The starting design is a three-helix minibinder of 65 residues, set against a CHRD domain-containing protein from Devosia sp.

Target: MTRTLLAATAVLAFSAVPALAETLKFSADLKGASEVPPTNSAGTGKLEATLDTDSKVFTWTVTYEGLSGDAIGAHFHAGAKGAAGDVVVPIPDPLASPINGNAKLTDDQITQLKGGGWYLNIHTAKFPDGEIRGQVMAAAM

Starting binder: SIYDEIRQMSEREAEHLIEPLERELREIARFGGDSPGSRARARRIRRVLRALRRRLRRVRAEAAQ

In silico complex, binder last:
Amino acid sequence: MTRTLLAATAVLAFSAVPALAETLKFSADLKGASEVPPTNSAGTGKLEATLDTDSKVFTWTVTYEGLSGDAIGAHFHAGAKGAAGDVVVPIPDPLASPINGNAKLTDDQITQLKGGGWYLNIHTAKFPDGEIRGQVMAAAM
Amino acid sequence: SIYDEIRQMSEREAEHLIEPLERELREIARFGGDSPGSRARARRIRRVLRALRRRLRRVRAEAAQ
Repeated sequence: MTRTLLAATAVLAFSAVPALAETLKFSADLKGASEVPPTNSAGTGKLEATLDTDSKVFTWTVTYEGLSGDAIGAHFHAGAKGAAGDVVVPIPDPLASPINGNAKLTDDQITQLKGGGWYLNIHTAKFPDGEIRGQVMAAAM
Repeated sequence: SIYDEIRQMSEREAEHLIEPLERELREIARFGGDSPGSRARARRIRRVLRALRRRLRRVRAEAAQ
């Protein structure tokens, strides 16, 4: 009995791509309807962010337009869509668009962020508890 | 500017802005915000708070006439 084992070498070598150094992308669309309580703001904003899983550095760019006045505060909060939550990362000045910054995150913060548990909002004098808000979600790579 | 907005605020509007700004200062201190940007943030908040308190005194004095 002739078995021709031209070695169909197992197609799957376990080439585990190292997962230790990875850049995760996040985004948010900020609008008044997403605030708690909702606002009638004409303003919109966009977050684009990355997390370097090796250094644990979270880096963001926030752009916005059409706010009712100067941005007087901006924060990342821990909270589900529709909930109010505690500040996790206050955003330093300057707050003129574009806002750029970074922070090193704890492991717990990374878990929250990756689970979609953060939101970003921007405050103005007219809306001191927040004018526009967006949930921070993993973005397609 | 925020200062132009403050000059036009009612008593209620000015009062409602103070607590969020005071909260922001506490959060900066709590998170150890020592960077130049965090210090600049705190300085700007303190300037705005002074302007708000001045506005409140003026509005309240006018209402007492």

Every structure and outcome here comes from computation, not experiment.

On the binder's first helix, Ile2 meets target Asp70 and Ile72. On the second, Leu17 and Pro20 rest against target Pro128, Arg23 pairs with Asp129, Glu24 hydrogen-bonds to His75, and Phe31 covers Val87, Val88 and Pro90. On the third, Gly37, Arg41 and Arg44 converge on target Asp93. Throughout, residues numbered above 65 are the target's, and the others named are the binder's.

## Round 1

Q: Does the variant with R23S and R30K lose or gain affinity relative to the start?

A: It is predicted to lose affinity. Ser23 gives up the salt bridge to target Asp129, and Lys30 a faint touch on Val87. The lost charge pair is the likelier cause, though neither mutation is tested alone. The start remains the working design, which changes only when a variant beats it.

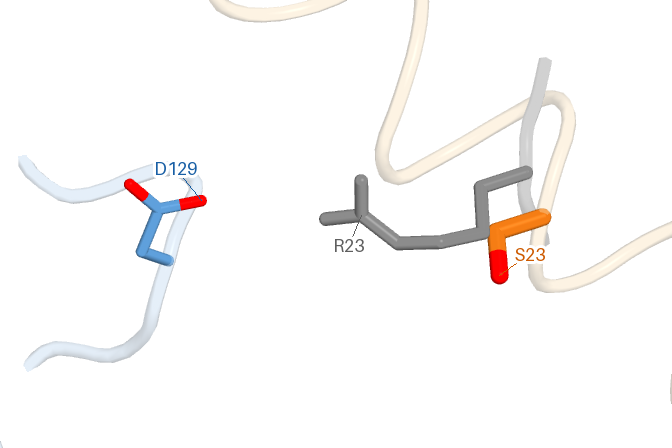
R23S beside target Asp129, with the old side chain gray, the new orange and the target blue. Throughout, dashed lines are the polar contacts of just the one model drawn; the discussion ignores those that don't recur across predictions.

## Round 2

Q: What happens to binding with L17F, P20K and R41N?

A: Predicted binding deteriorates sharply, and no reliable pose emerges. Leu17 and Pro20 offer nonpolar surface to target Pro128, while Arg41 bonds to Asp93 and the Ile72 backbone. Short, neutral asparagine cannot replace that salt bridge, but any of these mutations may contribute.

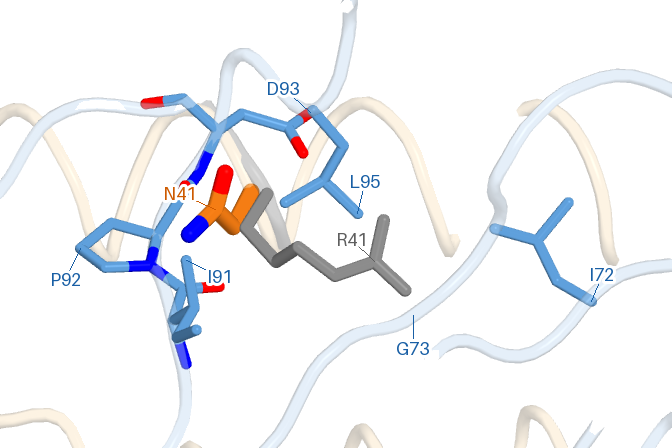
R41N overlaid on the earlier pose, near target Ile72 and Asp93.

## Round 3

Q: How do P20A and F31Y affect complex formation?

A: It is predicted to be favored, and both join the working design. Ala20 still meets target Pro128, while Tyr31 keeps Pro90 from phenylalanine's patch. Binder His16 gains Pro128 and Asp129, Ile2 trades Asp70 for Ala125, and Leu17 leaves Ile72. Replacing proline may steady the helix, though the credit cannot be divided.

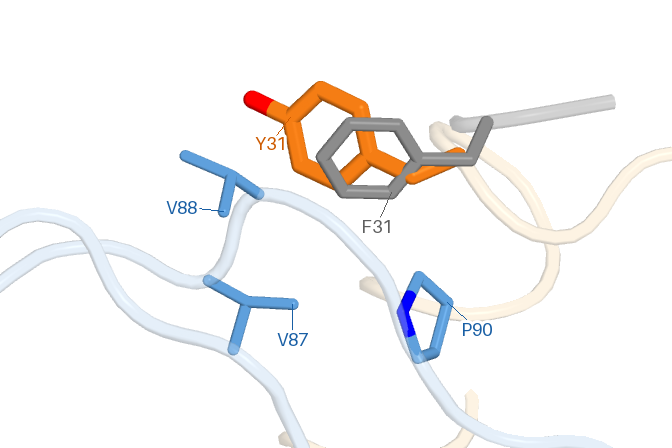
F31Y beside target Val87, Val88 and Pro90.

## Round 4

Q: Does E5S tend to improve or spoil binding?

A: It spoils predicted binding badly. Glu5 only grazes the target around Asp70 and Lys126, and serine makes no lasting contact. Attraction to the lysine may matter, but such light contacts hardly explain the size of the loss.

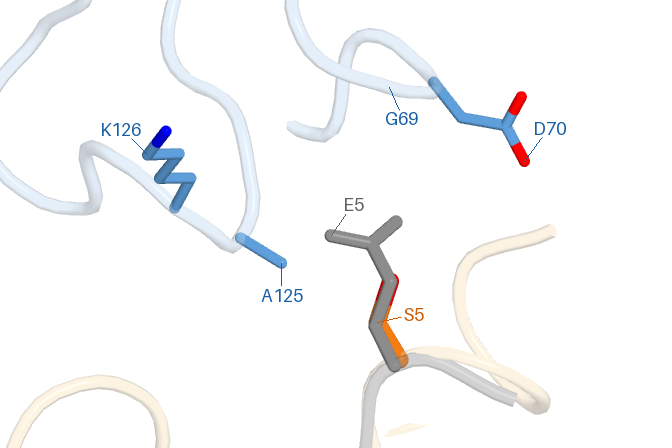
E5S near target Asp70, Ala125 and Lys126.

## Round 5

Q: After S10D, R44L and A61R, does the binder attach better?

A: No, it is expected to attach far less well, with no dependable placement. Of these positions only Arg44 engages the target, through Asp93 and the Ala71 backbone. Leucine's side chain can make neither polar bond, though the other new charges could also matter.

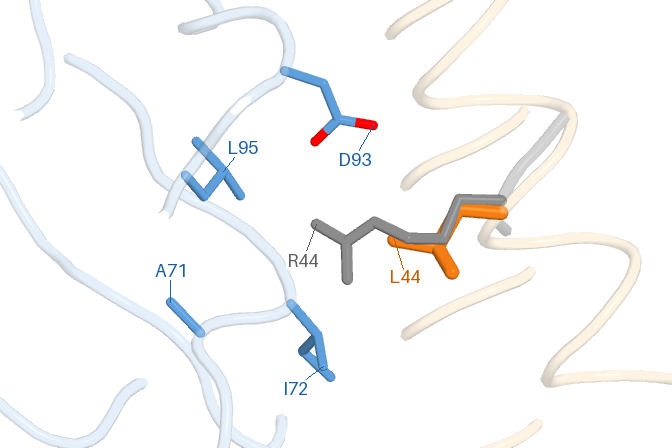
R44L beside target Ala71 and Asp93.

## Round 6

Q: Do E24D, A40M and R44M raise or lower affinity?

A: Computed affinity falls steeply, leaving the pose uncertain. Aspartate may be too short for Glu24's hydrogen bond to target His75, Met40 adds bulk near Asp93, and Met44 cannot form arginine's salt bridge. Their effects cannot be separated.

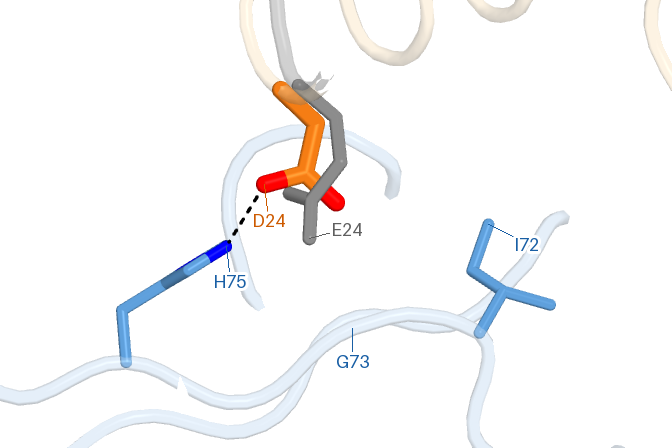
E24D beside target Ile72, Gly73 and His75.

## Round 7

Q: Does E24S lose or gain affinity relative to the working design?

A: It gains predicted affinity and is kept. Serine merely brushes target His75, giving up glutamate's hydrogen bond, and binder Arg41 loses contact with Pro92. These losses do not explain a gain; perhaps partly burying a charged glutamate costs more than its bond repays.

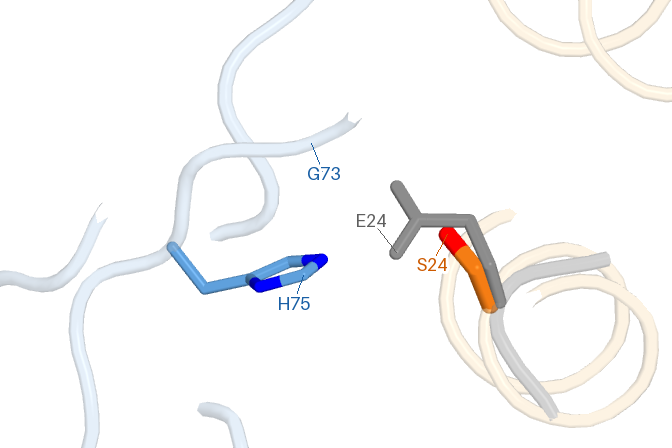
E24S beside target Gly73 and His75.

## Round 8

Q: What happens when the binder carries D4R and R44L?

A: Modelled binding deteriorates greatly, with no trustworthy pose. Asp4 has no stable target contact, and Arg44 now only skims target Asp93, so the contacts leave this result unexplained.

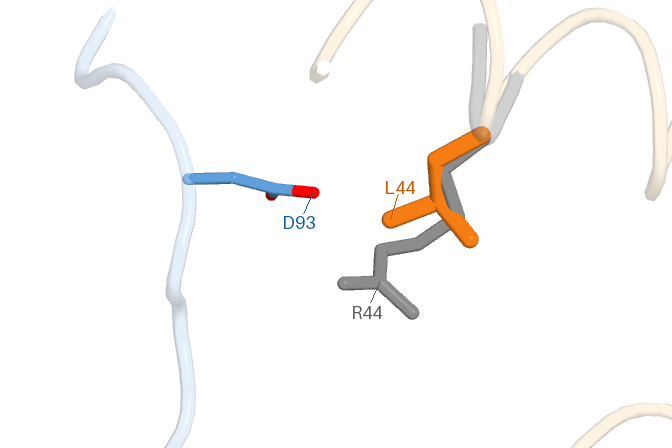
R44L overlaid on the earlier pose, near target Asp93.

## Round 9

Q: What does L17D do to complex formation?

A: It is predicted to be strongly disfavored. Leu17 lies against target Ala125 and Pro128, whereas aspartate keeps only Pro128. The binder shifts, gaining Lys126 through Ile2 and Glu5 but losing His16's packing and Gly37's backbone bond to Asp93. A carboxylate probably suits this nonpolar patch poorly.

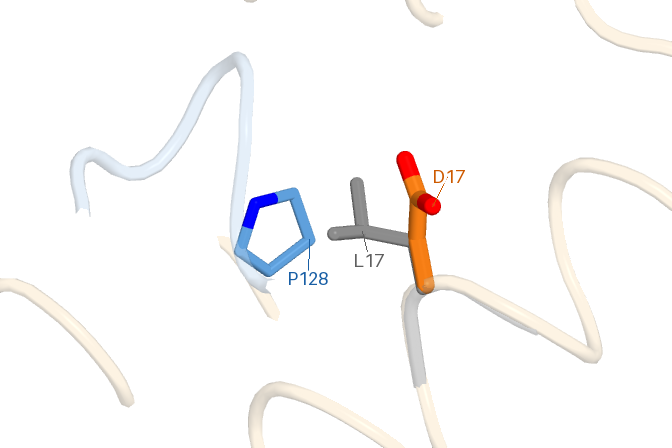
L17D beside target Pro128, with the old binder overlaid on the new pose.

## Round 10

Q: Do R12Q, S38A and I45V improve or spoil binding?

A: They improve predicted binding, and all are carried forward. In a shifted pose, residue 38 goes from grazing target Pro92 to a backbone hydrogen bond with Asp93, and Val45 newly reaches Ile72. Position 12 stays off the interface. Binder Ile2 and Glu5 engage Lys126, while His16 releases Pro128 and Asp129, and Leu17 leaves Ala125. The smaller side chains may let the third helix settle differently.

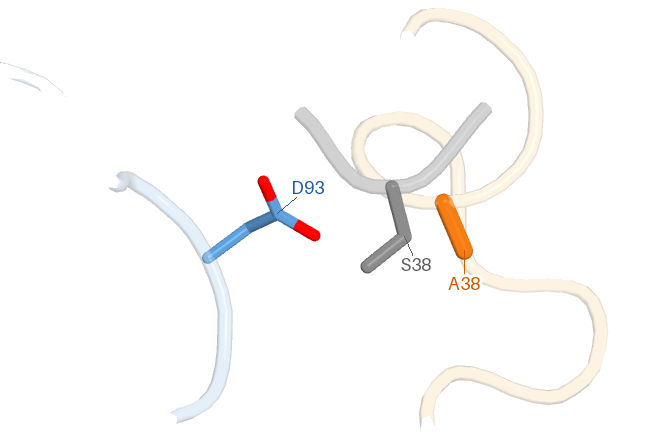
S38A beside target Asp93, with the old binder overlaid on the new pose.

## Round 11

Q: With Y31F, A40R and R44L, does the binder attach better than before?

A: Yes, it is predicted to, and this becomes the working design. Phe31 keeps target Val87 and Pro90, and position 40 still makes no lasting contact. Leu44 rests against Asp70, replacing arginine's bonds to Asp70 and Ala71. R44L appears in two earlier losses, so its effect may depend on the pose or on its companions.

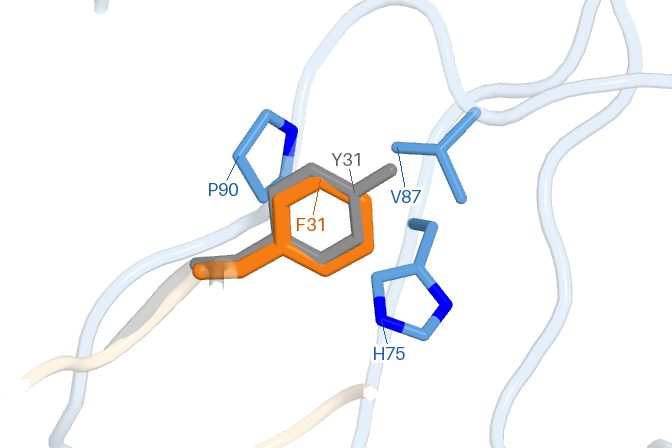
Y31F beside target His75, Val87 and Pro90.

## Round 12

Q: Does the A20Y variant gain or lose affinity?

A: It loses a great deal of predicted affinity. Alanine meets only target Pro128, and tyrosine adds Ile72, His75 and His123. The binder moves, restoring earlier contacts of His16 and Leu17 but pulling Ile2 and Glu5 off Lys126. The large ring seems to act as a wedge.

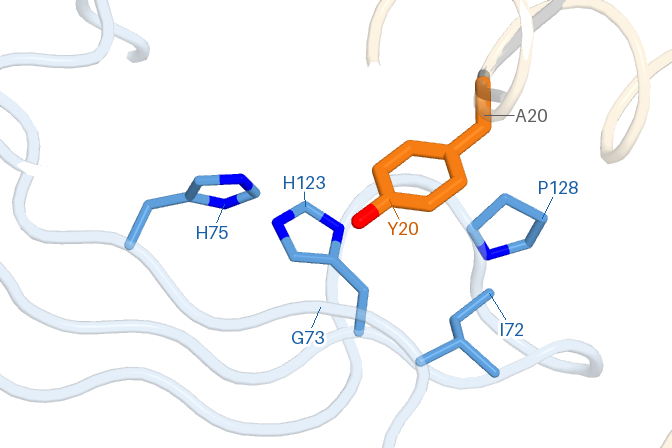
A20Y among target Ile72, His75, His123 and Pro128, with the old binder overlaid on the new pose.

## Round 13

Q: Is affinity lost or gained with L21M, L44R and V48L?

A: Much is lost in the prediction, and the binder cannot be placed reliably. Leu21 and Val48 share target Ala125, while Leu44 meets Asp70. Longer side chains may disturb a close fit, though no single culprit is isolated.

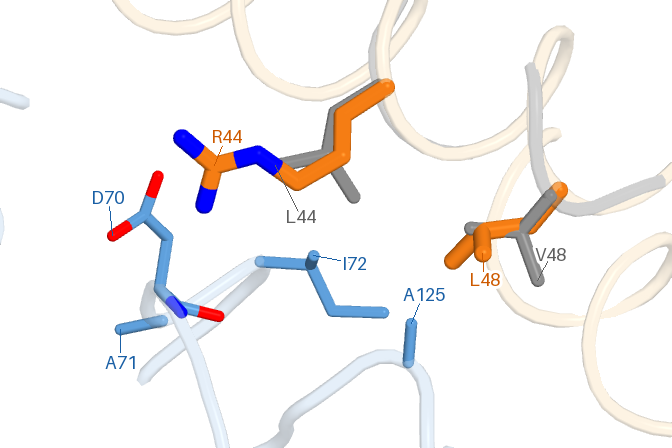
L44R and V48L overlaid on the earlier pose, near target Asp70 and Ala125.

## Round 14

Q: What becomes of binding with E5L, F31Y and R41E?

A: It is expected to deteriorate severely, with no convincing pose. Leu5 cannot keep the salt bridge to target Lys126, and Glu41 puts negative charge where arginine pairs with Asp93. These seem likelier causes than Tyr31, which earlier working designs accommodate.

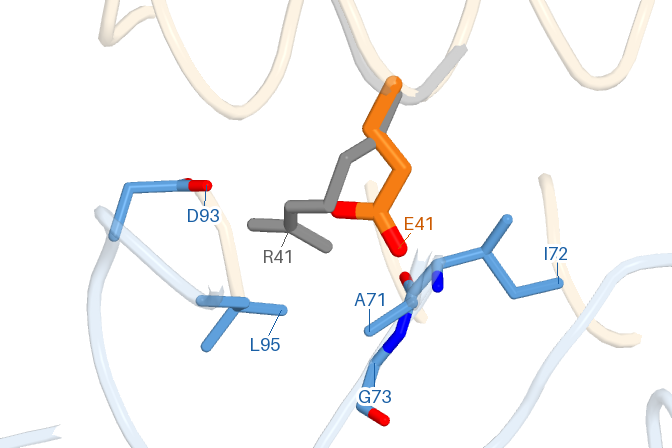
R41E overlaid on the earlier pose, near target Ile72, Asp93 and Leu95.

## Round 15

Q: How does G37A affect complex formation?

A: It is predicted to be heavily disfavored. Glycine scarcely meets target Asp93, while alanine presses against it. Binder Ala38 loses its backbone bond there, and Leu44 leaves Asp70. Even a methyl group apparently prevents the helix's close approach.

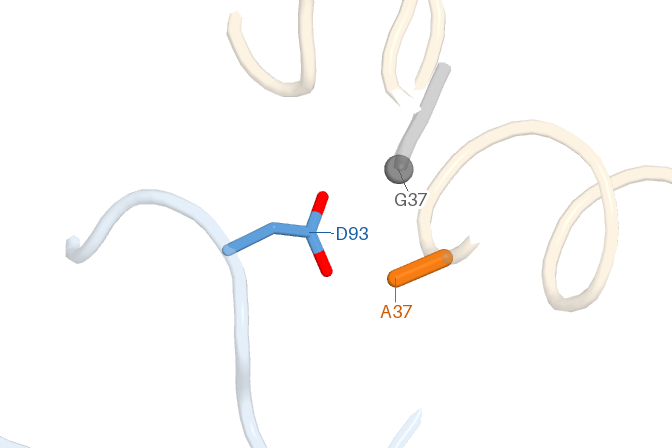
G37A beside target Asp93.

## Round 16

Q: Do L21W and S24V tend to improve or spoil binding?

A: They spoil modelled binding badly, and no pose is secure. Leu21 fits against target Ala125 and Pro128, with Ser24 just reaching Ile72 and Pro128. Bulky tryptophan and branched valine may overcrowd this region.

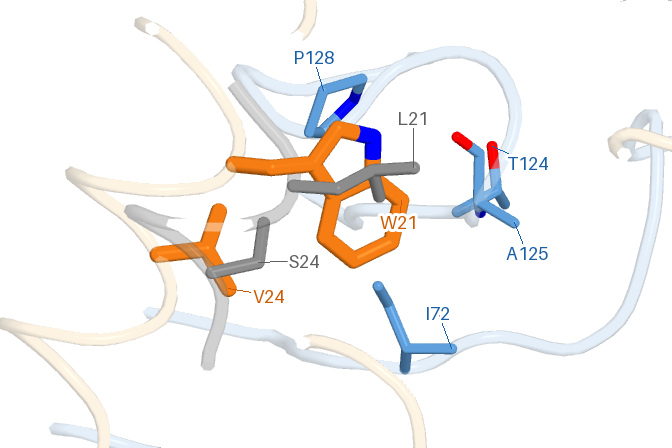
L21W and S24V near target Ile72, Ala125 and Pro128.

## Round 17

Q: After S24A, R41V and V48D, is attachment better?

A: No, predicted attachment is far weaker and the pose unresolved. Valine cannot supply Arg41's bonds to target Asp93 and Ile72, and Asp48 brings charge to a nonpolar contact with Ala125. Ala24 looks milder but is not tested alone.

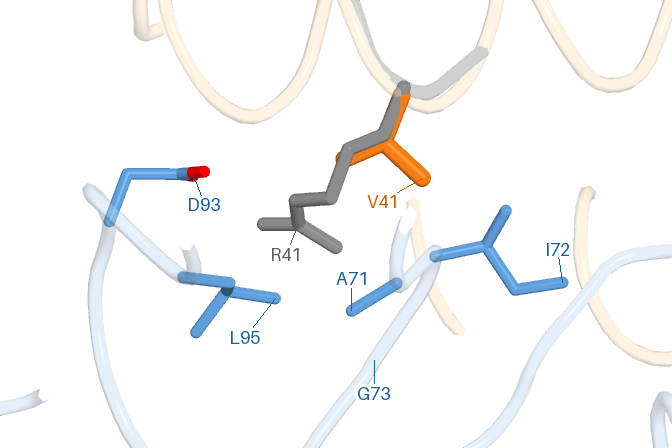
R41V overlaid on the earlier pose, near target Ile72, Asp93 and Leu95.

## Round 18

Q: Does the binder gain or lose affinity with S24L, G37R and V48M?

A: Its computed affinity drops sharply. Leu24 adds packing against target Ile72, His123 and Pro128, Arg37 leans on Asp93, and Met48 keeps Ala125. However, Ala38 loses its bond to Asp93, Leu21 leaves Ala125, and Glu5 no longer packs against Lys126. The added bulk plausibly props the surfaces apart.

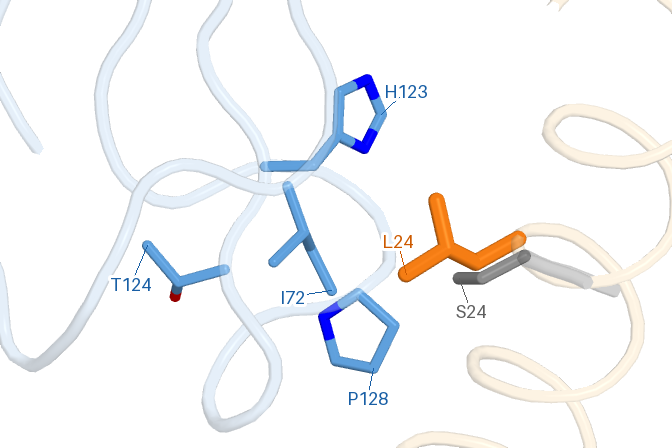
S24L beside target Ile72, His123 and Pro128.

## Round 19

Q: Does I2N lose or gain affinity against the working design?

A: It is predicted to lose affinity. Isoleucine lies against target Lys126, while asparagine only brushes Lys126 and Ser68. A nonpolar side chain probably better suits the lysine's hydrocarbon stem.

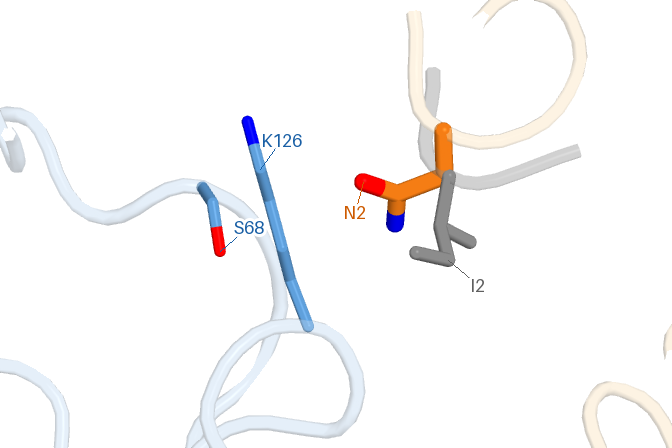
I2N beside target Ser68 and Lys126.

## What this target wants

The best design overall comes from round 11. It carries R12Q, P20A, E24S, S38A, A40R, R44L and I45V, and is predicted to bind far better than the start, through a confidently modelled interface.

Final binder: SIYDEIRQMSEQEAEHLIEALERSLREIARFGGDSPGARRRARLVRRVLRALRRRLRRVRAEAAQ

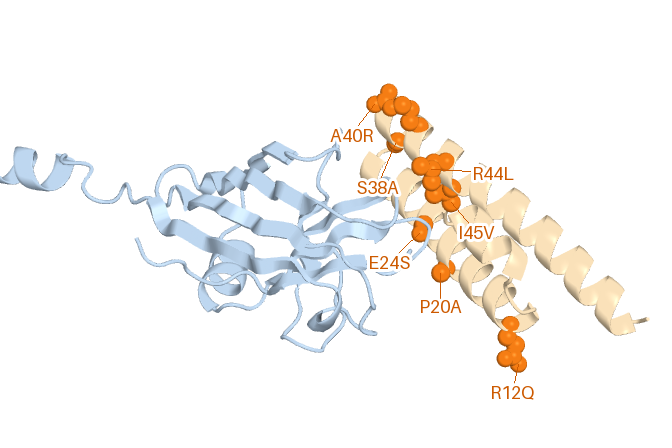
The final complex, with the target pale blue, the binder pale orange and side chains that differ from the start as orange spheres.

The predictions favor nonpolar side chains of modest size in the middle: Leu17, Ala20, Leu21 and Val48 at target Ala125 and Pro128, and Val45 at Ile72. Ile2 against Lys126, Phe31 against Val87 and Pro90, and Leu44 against Asp70 extend this surface. Complementary charges surround it, pairing Glu5 with target Lys126, Arg23 with Asp129, and Arg41 with Asp93, although several of these preferences rest on grouped mutations.

The predictions also favor small residues where the chains draw close: alanine at 20, serine at 24, and glycine at 37, beside Ala38's backbone bond to Asp93. They argue against charge in the nonpolar patch, against removing those salt bridges, and against bulk that adds local contact at the expense of the wider fit.